# Antibody Fv mutants against a polymerase nucleotidyl transferase domain-containing protein

The target is a polymerase nucleotidyl transferase domain-containing protein.

Target sequence: MAMTEEGLIEEAGRRLTAAAPDADIILFGSRARGEARPDSDLDLLVIEPDFARRGEEYGRLRKELRGLDVAIDLVIYRRREAEEWGDVPGSFLNRVLGEGRVLAGT

Starting Fv, numbered sequentially along each chain: VH: QVQLVQSGAEVKKPGSSVKVSCKASGYNSDGPSANWVRQAPGQGLEYLGIIAVDEQIANYNEKFKGRVTITADKSTSTAYMELSSLRSEDTAVYYCARRNITEILKALAMAVWGQGTMVTVSS VL: DVVMTQSPLSLPVTLGQPASISCRSSQSLLNSGGNSQLYWFQQRPGQSPRRLIYQVSNRDSGVPDRFSGSGSGTDFTLKISRVEAEDVGVYYCMQLGETTYTFGQGTKLEIK

Folding the sequences together gives this model.
Amino acid sequence: MAMTEEGLIEEAGRRLTAAAPDADIILFGSRARGEARPDSDLDLLVIEPDFARRGEEYGRLRKELRGLDVAIDLVIYRRREAEEWGDVPGSFLNRVLGEGRVLAGT
Amino acid sequence: QVQLVQSGAEVKKPGSSVKVSCKASGYNSDGPSANWVRQAPGQGLEYLGIIAVDEQIANYNEKFKGRVTITADKSTSTAYMELSSLRSEDTAVYYCARRNITEILKALAMAVWGQGTMVTVSS
Amino acid sequence: DVVMTQSPLSLPVTLGQPASISCRSSQSLLNSGGNSQLYWFQQRPGQSPRRLIYQVSNRDSGVPDRFSGSGSGTDFTLKISRVEAEDVGVYYCMQLGETTYTFGQGTKLEIK
């Protein structure tokens, strides 16, 4: 039996929390808005306290999401990057933090 | 806790410029990004703009574009707002304000405010 | 730009009685995520502004629970259930738009 949309979202959040327990995890895009089609991407933002190299950290988290029956659009930021951009009108982070659904974090 | 301490009051002549500083202090805060807001005597609040320091990108209210320059010095945790071609209607208290760094997901605006800097423009 | 209109602009209130301040935006503040970036600030006489409410209805830390925010779309309200002497000041709503923040004109609350 195929996993439900909510089941996919919760499983993705669970995997990311296990891989990055100190991260804030936000669902954004069409699925956060309730406008998703069955073939829509699962758009996920992960904000971590820090990481050394973006490409390596992206790969590490991407690996944990393998096997989910959905296309995943994963975006990662360091906390200080989100602190800089979160208030800037028109920025990606300003928009996502305003529209997104928090899956994990404080 | 982040605290914002601004430079002292200024008296300026029309046509000149003023540069107001806003120094952030607080544990683990090294980002001097700040929103700038002004308030003419007896009037309401008016937004001027913000800079994102790590990217060196400023976002300005269109009303002030061309006259306002917002900059920052990361090494001193200080943001600056410069207003040029001053007019008497620029007489106001100028505030810096920024997000609370402990509330990344909750509050996106102006949690912490400086004490304000009075700028008087008179002949 | 989005214009924020507050009413009343002057609000004399008897100590201990409720107060209500209205804020209307010129266009809907409902973003694509179903949220609104609508804030309330208090400015006591001689002081810098202080944020009270973020995202329509969430109280900042240290804000007494007699303050509450509500509303959606274009119509928003700040309520004070029982006004105290320390509540004297000017109250501003503010919105975050695509390109800038904009404030309402302010509502001056006084004890009569």
């Amino acid at each position: 039996m195929a996993m439900t949309e909510e089941g996919l979202i919760e499983e993705a959040g669970r995997r990311l929390t296990a891989a990055a327990p100190d991260a804030d995890i936000i669902l954004f895009g069409s699925r956060a808005r309730g406008e998703a089609r069955p073939d829509s991407d699962l758009d996920l933002l992960v904000i971590e306290p820090d990481f050394a190299r973006r490409g390596e950290e992206y790969g590490r988290l991407r690996k944990e999401l393998r096997g989910l029956d959905v296309a995943i659009d994963l975006v990662i930021y360091r906390r200080r990057e989100a602190e800089e951009w979160g208030d800037v009108p028109g920025s990606f982070l300003n928009r996502v933090l305003g529209e997104g659904r928090v899956l994990a974090g404080t | 806790q982040v605290q914002l301490v601004q430079s002292g009051a200024e008296v300026k002549k029309p046509g000149s410029s003023v540069k107001v500083s806003c120094k952030a202090s607080g544990y683990n805060s090294d980002g001097p990004s700040a929103n700038w807001v002004r308030q003419a005597p007896g009037q309401g609040l008016e937004y001027l703009g913000i800079i994102a320091v790590d990217e060196q990108i400023a976002n300005y209210n269109e009303k002030f574009k061309g006259r306002v320059t917002i900059t920052a010095d990361k090494s001193t945790s200080t943001a600056y707002m410069e207003l040029s071609s001053l007019r008497s209607e620029d007489t106001a208290v100028y505030y810096c304000a920024r997000r609370n760094i402990t509330e990344i997901l909750k509050a996106l605006a102006m949690a912490v405010w400086g004490q304000g800097t009075m700028v008087t423009v008179s002949s | 730009d989005v214009v924020m209109t507050q009413s009343p602009l002057s609000l004399p209130v008897t100590l201990g009685q409720p107060a209500s301040i209205s804020c209307r935006s010129s266009q809907s503040l409902l973003n694509s995520g179903g949220n609104s970036q609508l804030y309330w600030f208090q400015q006591r006489p001689g002081q810098s502004p202080r944020r009270l409410i973020y995202q329509v209805s969430n109280r900042d830390s240290g804000v007494p629970d007699r303050f509450s925010g509500s509303g959606s779309g274009t119509d928003f309200t700040l309520k004070i259930s029982r006004v105290e002497a320390e509540d004297v000041g000017v109250y501003y709503c503010m919105q975050l738009g695509e390109t800038t923040y904009t404030f309402g004109q302010g509502t001056k609350l006084e004890i009569k």

All structures and mutational effects described here come from computation, and none has been measured experimentally.

1. VH G31K/L105Y is expected to reduce affinity, so the starting design remains the parent. VH G31 in CDR-H1 has no persistent contact, whereas VH L105 in CDR-H3 rests against target strand residues D24, I26 and V102. The mutant cannot be placed reliably on the target. Tyrosine may be too bulky for the leucine's site, but the two mutations cannot be judged separately.

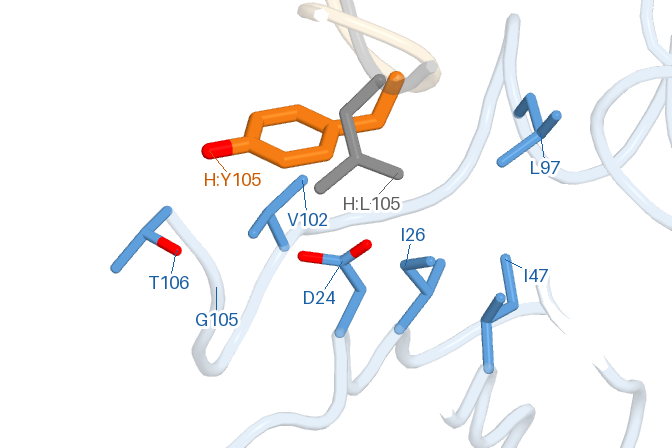
VH L105Y near target D24, I26 and V102, with the old side chain gray, the new one orange and target residues blue. Here and below, any dashes link polar atoms that lie close in one sampled model; a bond that most other predictions lack is treated as absent in the text.

2. With VH S33W, the modelled interface deteriorates, and the parent is kept. This CDR-H1 serine only grazes target E84, and the tryptophan mutant has no dependable binding geometry. Despite the serine's slight contact, there may be little room here for an indole ring.

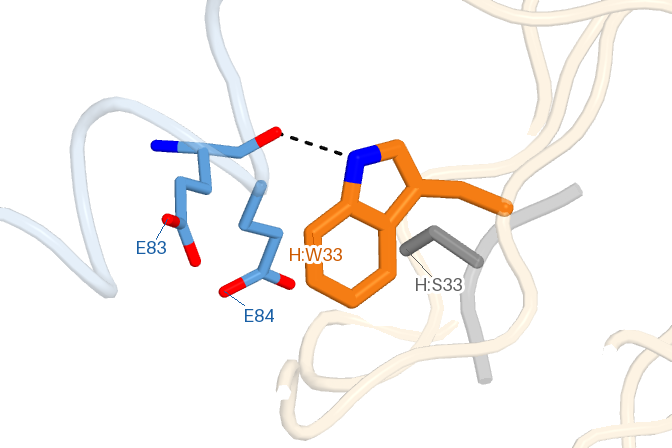
VH S33W beside target E83 and E84.

3. VH N59L gives a predicted gain and becomes the parent. The CDR-H2 asparagine lies against target P89, while leucine just brushes target V88 and P89. Elsewhere, VH L105 exchanges target I26 for L97. A nonpolar side chain may suit this hydrophobic stretch of target loop, although such light contacts do not really explain the gain.

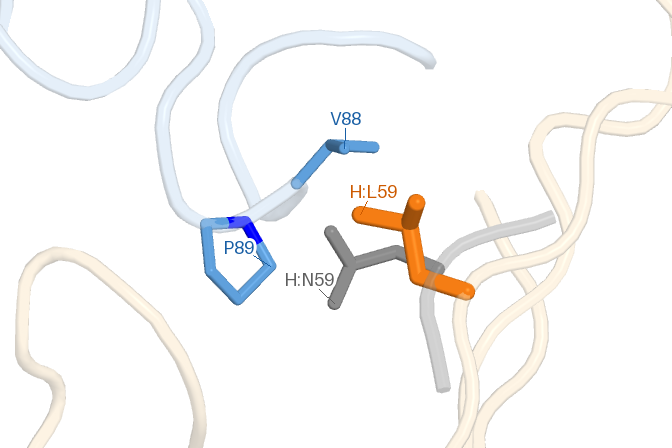
VH N59L next to target V88 and P89.

4. VH S33P is predicted to be severely damaging and is dropped. In the current parent, the serine hydrogen-bonds to the backbone of target E84; with proline, the complex cannot be modelled with confidence. Proline removes the hydroxyl and constrains the main chain, so it may also distort CDR-H1.

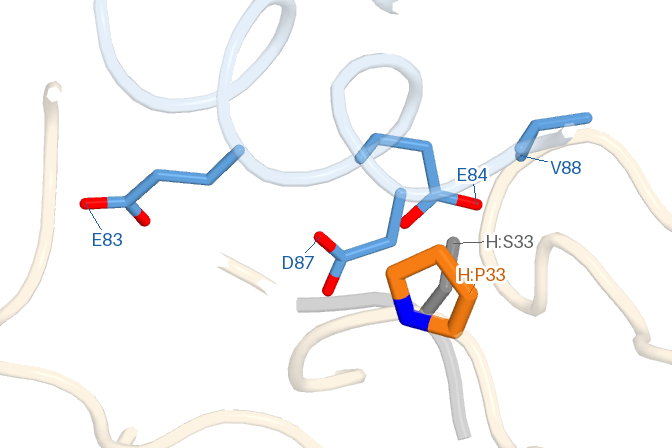
VH S33P with target E83, E84, D87 and V88.

5. VH S33K brings a large predicted loss, and serine stays. The mutant's placement is too uncertain to show what replaces the hydrogen bond to target E84. Lysine might seem a match for this acidic neighbourhood, but together with tryptophan and proline it suggests that the position needs a small residue that leaves the backbone unstrained.

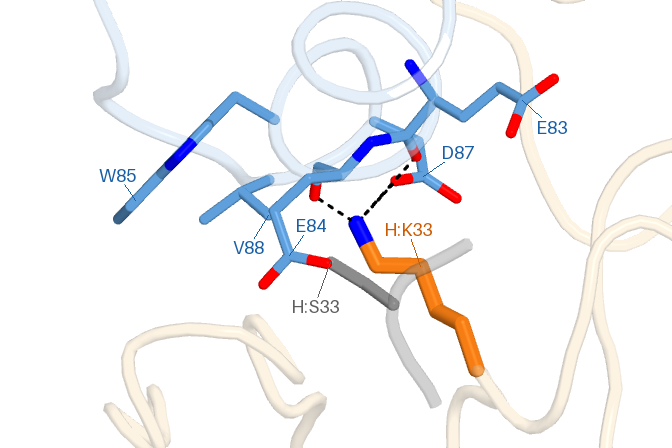
VH S33K among target E83, E84, W85 and D87.

6. Predicted binding is essentially unchanged by VH D54R/I101D/I104D, which is not carried forward. In CDR-H2, VH R54 keeps the main-chain hydrogen bond to target E84 and removes an acid from its vicinity, but puts a positive charge near target R80. In CDR-H3, VH D101 largely gives up the isoleucine's packing against target E83, and VH residue 104 remains marginal. New packing by VH P32, L105 and K106 may offset any costs.

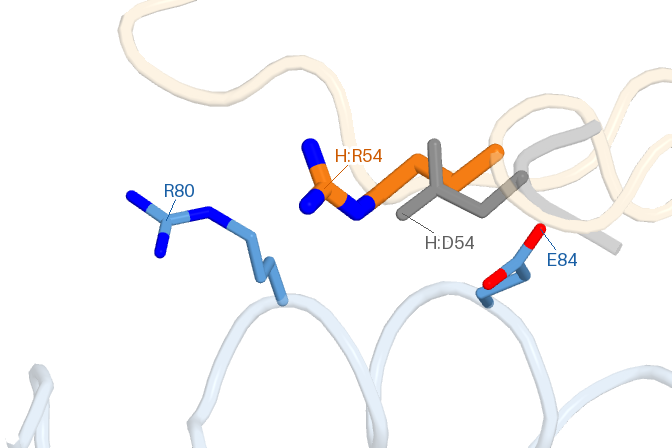
VH D54R alongside target R80 and E84.

7. VH K106M is predicted to be tolerated, with no clear benefit, so the parent stands. The CDR-H3 lysine hydrogen-bonds to the backbone of target G100, whereas methionine lies against target L97 and V102. Trading a polar contact for hydrophobic ones, with a few adjustments elsewhere, appears to come out even.

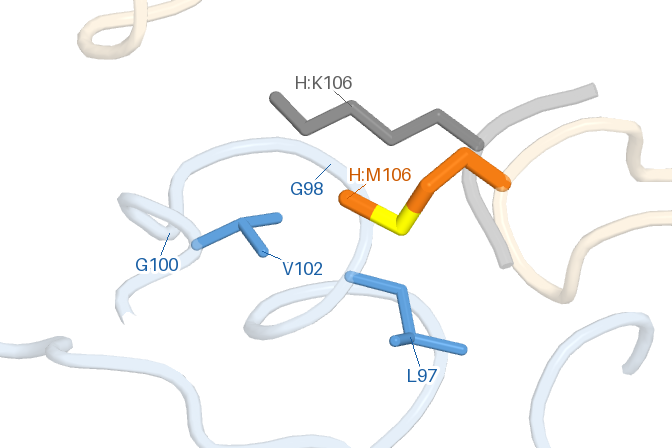
VH K106M near target L97, G100 and V102.

8. VH R99Y/VL N31S is expected to reduce affinity sharply and is discarded. In the parent, VH R99 of CDR-H3 contacts target E83 and forms a salt bridge with target D87. VL N31 of CDR-L1 hydrogen-bonds to the backbone of target G98 and touches target E99. No reliable complex emerges for the mutant. Loss of the salt bridge is a plausible cause, though the VL mutation may contribute.

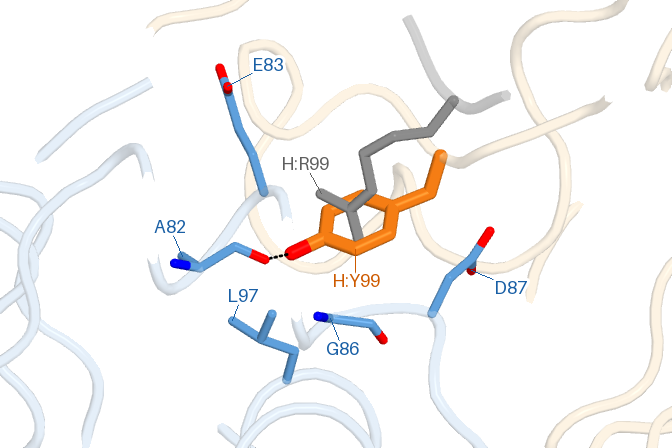
VH R99Y with target E83, G86 and D87.

9. The modelled interface improves with VH I104S/K106F, which becomes the parent. VH F106 gives up the lysine's hydrogen bond to target G100 and covers the hydrophobic patch of target I26, L97 and V102, of which methionine reaches only the last two. VH residue 104 makes only glancing contact before and after, while VH R99 and L105 gain contacts around target E83. Fuller coverage of the patch and removal of a poorly packed isoleucine could both help.

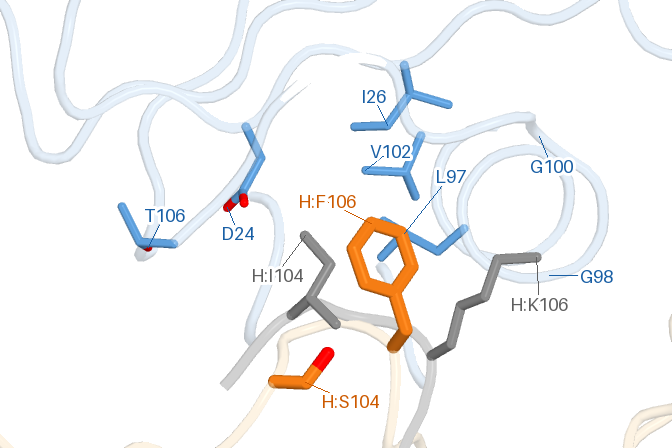
VH I104S/K106F with target D24, I26, L97, V102 and T106.

10. Predicted binding is reduced by VH D54K, so aspartate is retained. In this parent, VH D54 sits close to the like-charged target E84, but hydrogen-bonds to it through the main chain and forms a salt bridge with target R80. Lysine replaces both bonds with a salt bridge to target E84, and neighbouring VH I50, A52 and V53 lose contacts too. The new ion pair probably cannot pay for unsettling CDR-H2; the arginine in mutant 6 preserves the main-chain bond.

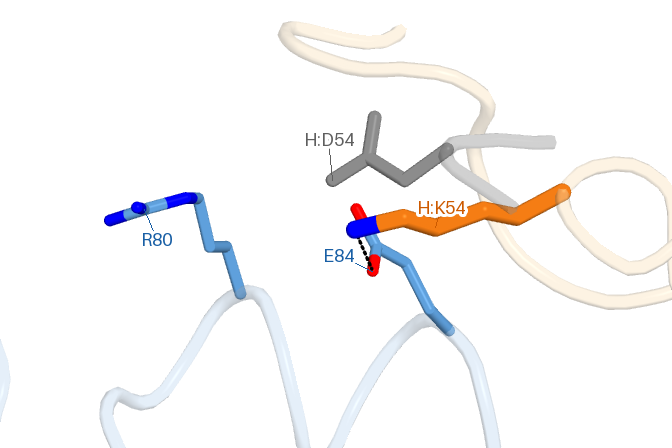
VH D54K beside target R80 and E84.

11. VH L108R is predicted to be advantageous and is carried forward. The CDR-H3 leucine leans on target L97, whereas arginine forms a salt bridge with target D87 and hydrogen-bonds to target N94 and the backbone of target G86. Its long side chain and multiple donors seem well matched to this cluster of acceptors, outweighing some packing lost by VH R99 and VL L96.

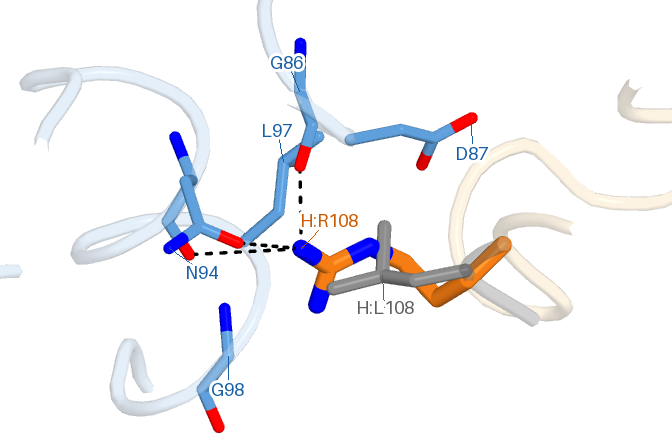
VH L108R among target G86, D87, N94 and L97.

12. VH S104L produces a predicted loss, leaving the parent as it is. The serine now hydrogen-bonds to the backbone of T106, the target's last residue, and leucine offers only nonpolar contact there. A small polar side chain seems to suit this spot better, consistent with the replacement of isoleucine in mutant 9.

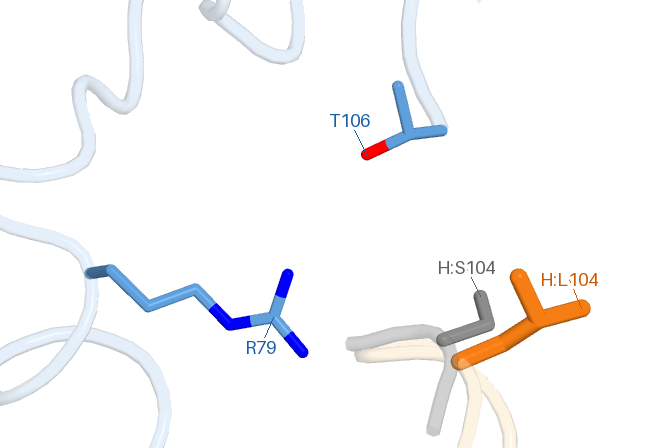
VH S104L near target R79 and T106.

13. With VH I101L/R108L, the modelled interface deteriorates, and the pair is not adopted. VH residue 101 sits against target E83 as either isomer. Restoring VH L108 swaps the polar bonds to target G86, D87 and N94 for contact with target L97. Since this reverses mutant 11, losing the arginine is the likely cause.

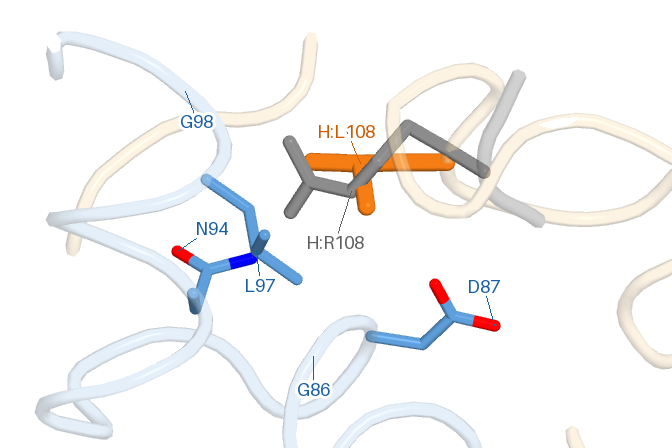
VH R108L with target G86, D87, N94 and L97.

14. VH L59N/VH I101L/VL N31Y is expected to enhance affinity, and all three mutations are kept. VL Y31 exchanges the asparagine's hydrogen bond to target G98 for packing across target G98 and E99. VH residues 59 and 101 keep their respective target partners, V88 and E83. Elsewhere, VH D30 and P32 engage target R80, while VH S33 and S104 lose their hydrogen bonds. The tyrosine ring may fit well over the target glycine, but no mutant isolates its effect.

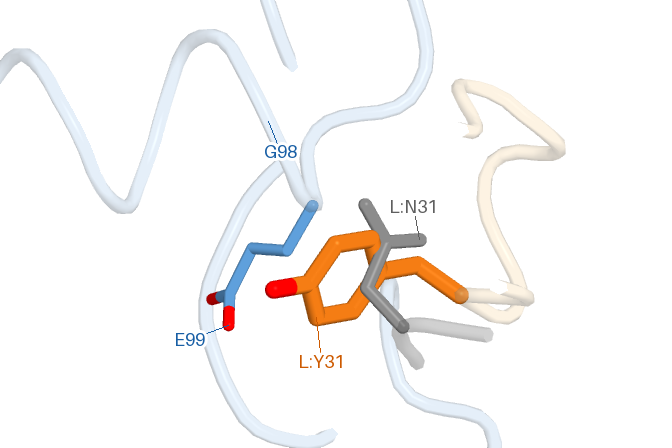
VL N31Y against target G98 and E99.

Mutant 14 is the best design overall, with a confidently modelled interface and a large predicted gain over the start. It carries VH I101L/I104S/K106F/L108R and VL N31Y, with VH residue 59 back to the original asparagine.

Final Fv: VH: QVQLVQSGAEVKKPGSSVKVSCKASGYNSDGPSANWVRQAPGQGLEYLGIIAVDEQIANYNEKFKGRVTITADKSTSTAYMELSSLRSEDTAVYYCARRNLTESLFARAMAVWGQGTMVTVSS VL: DVVMTQSPLSLPVTLGQPASISCRSSQSLLYSGGNSQLYWFQQRPGQSPRRLIYQVSNRDSGVPDRFSGSGSGTDFTLKISRVEAEDVGVYYCMQLGETTYTFGQGTKLEIK

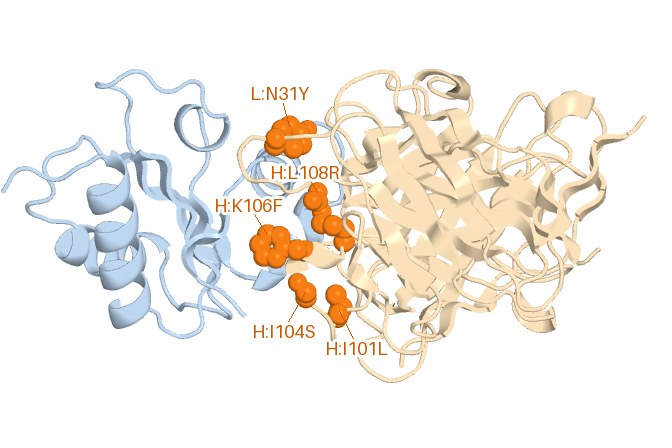
The final complex, with the target pale blue, the Fv pale orange and side chains that differ from the start as orange spheres.

The predictions favor a CDR-H3 that combines positive charge with hydrophobic packing. Arginines at VH 99 and 108 pair with target D87, and the evidence is most direct for VH R108. Leucine at VH 105 and phenylalanine at VH 106 cover the nonpolar surface formed by target I26, I47, L97 and V102, while serine is preferred to leucine at VH 104.

Around this core, the favored design holds target E84 through the CDR-H2 main chain, packs that loop against target W85 and V88, and meets target R80 with aspartates at VH 30 and 54. VL Y31 lies over target G98 and E99, though it is supported only in combination, and VL E98 and Y101 hydrogen-bond to the backbone of the target's D87–G90 loop.

The models argue against large side chains or proline at VH 33 and, less certainly, against tyrosine at VH 99 or 105. Nearby target acids are not reason enough to add positive charge: lysine at either VH 33 or VH 54 is predicted to weaken binding.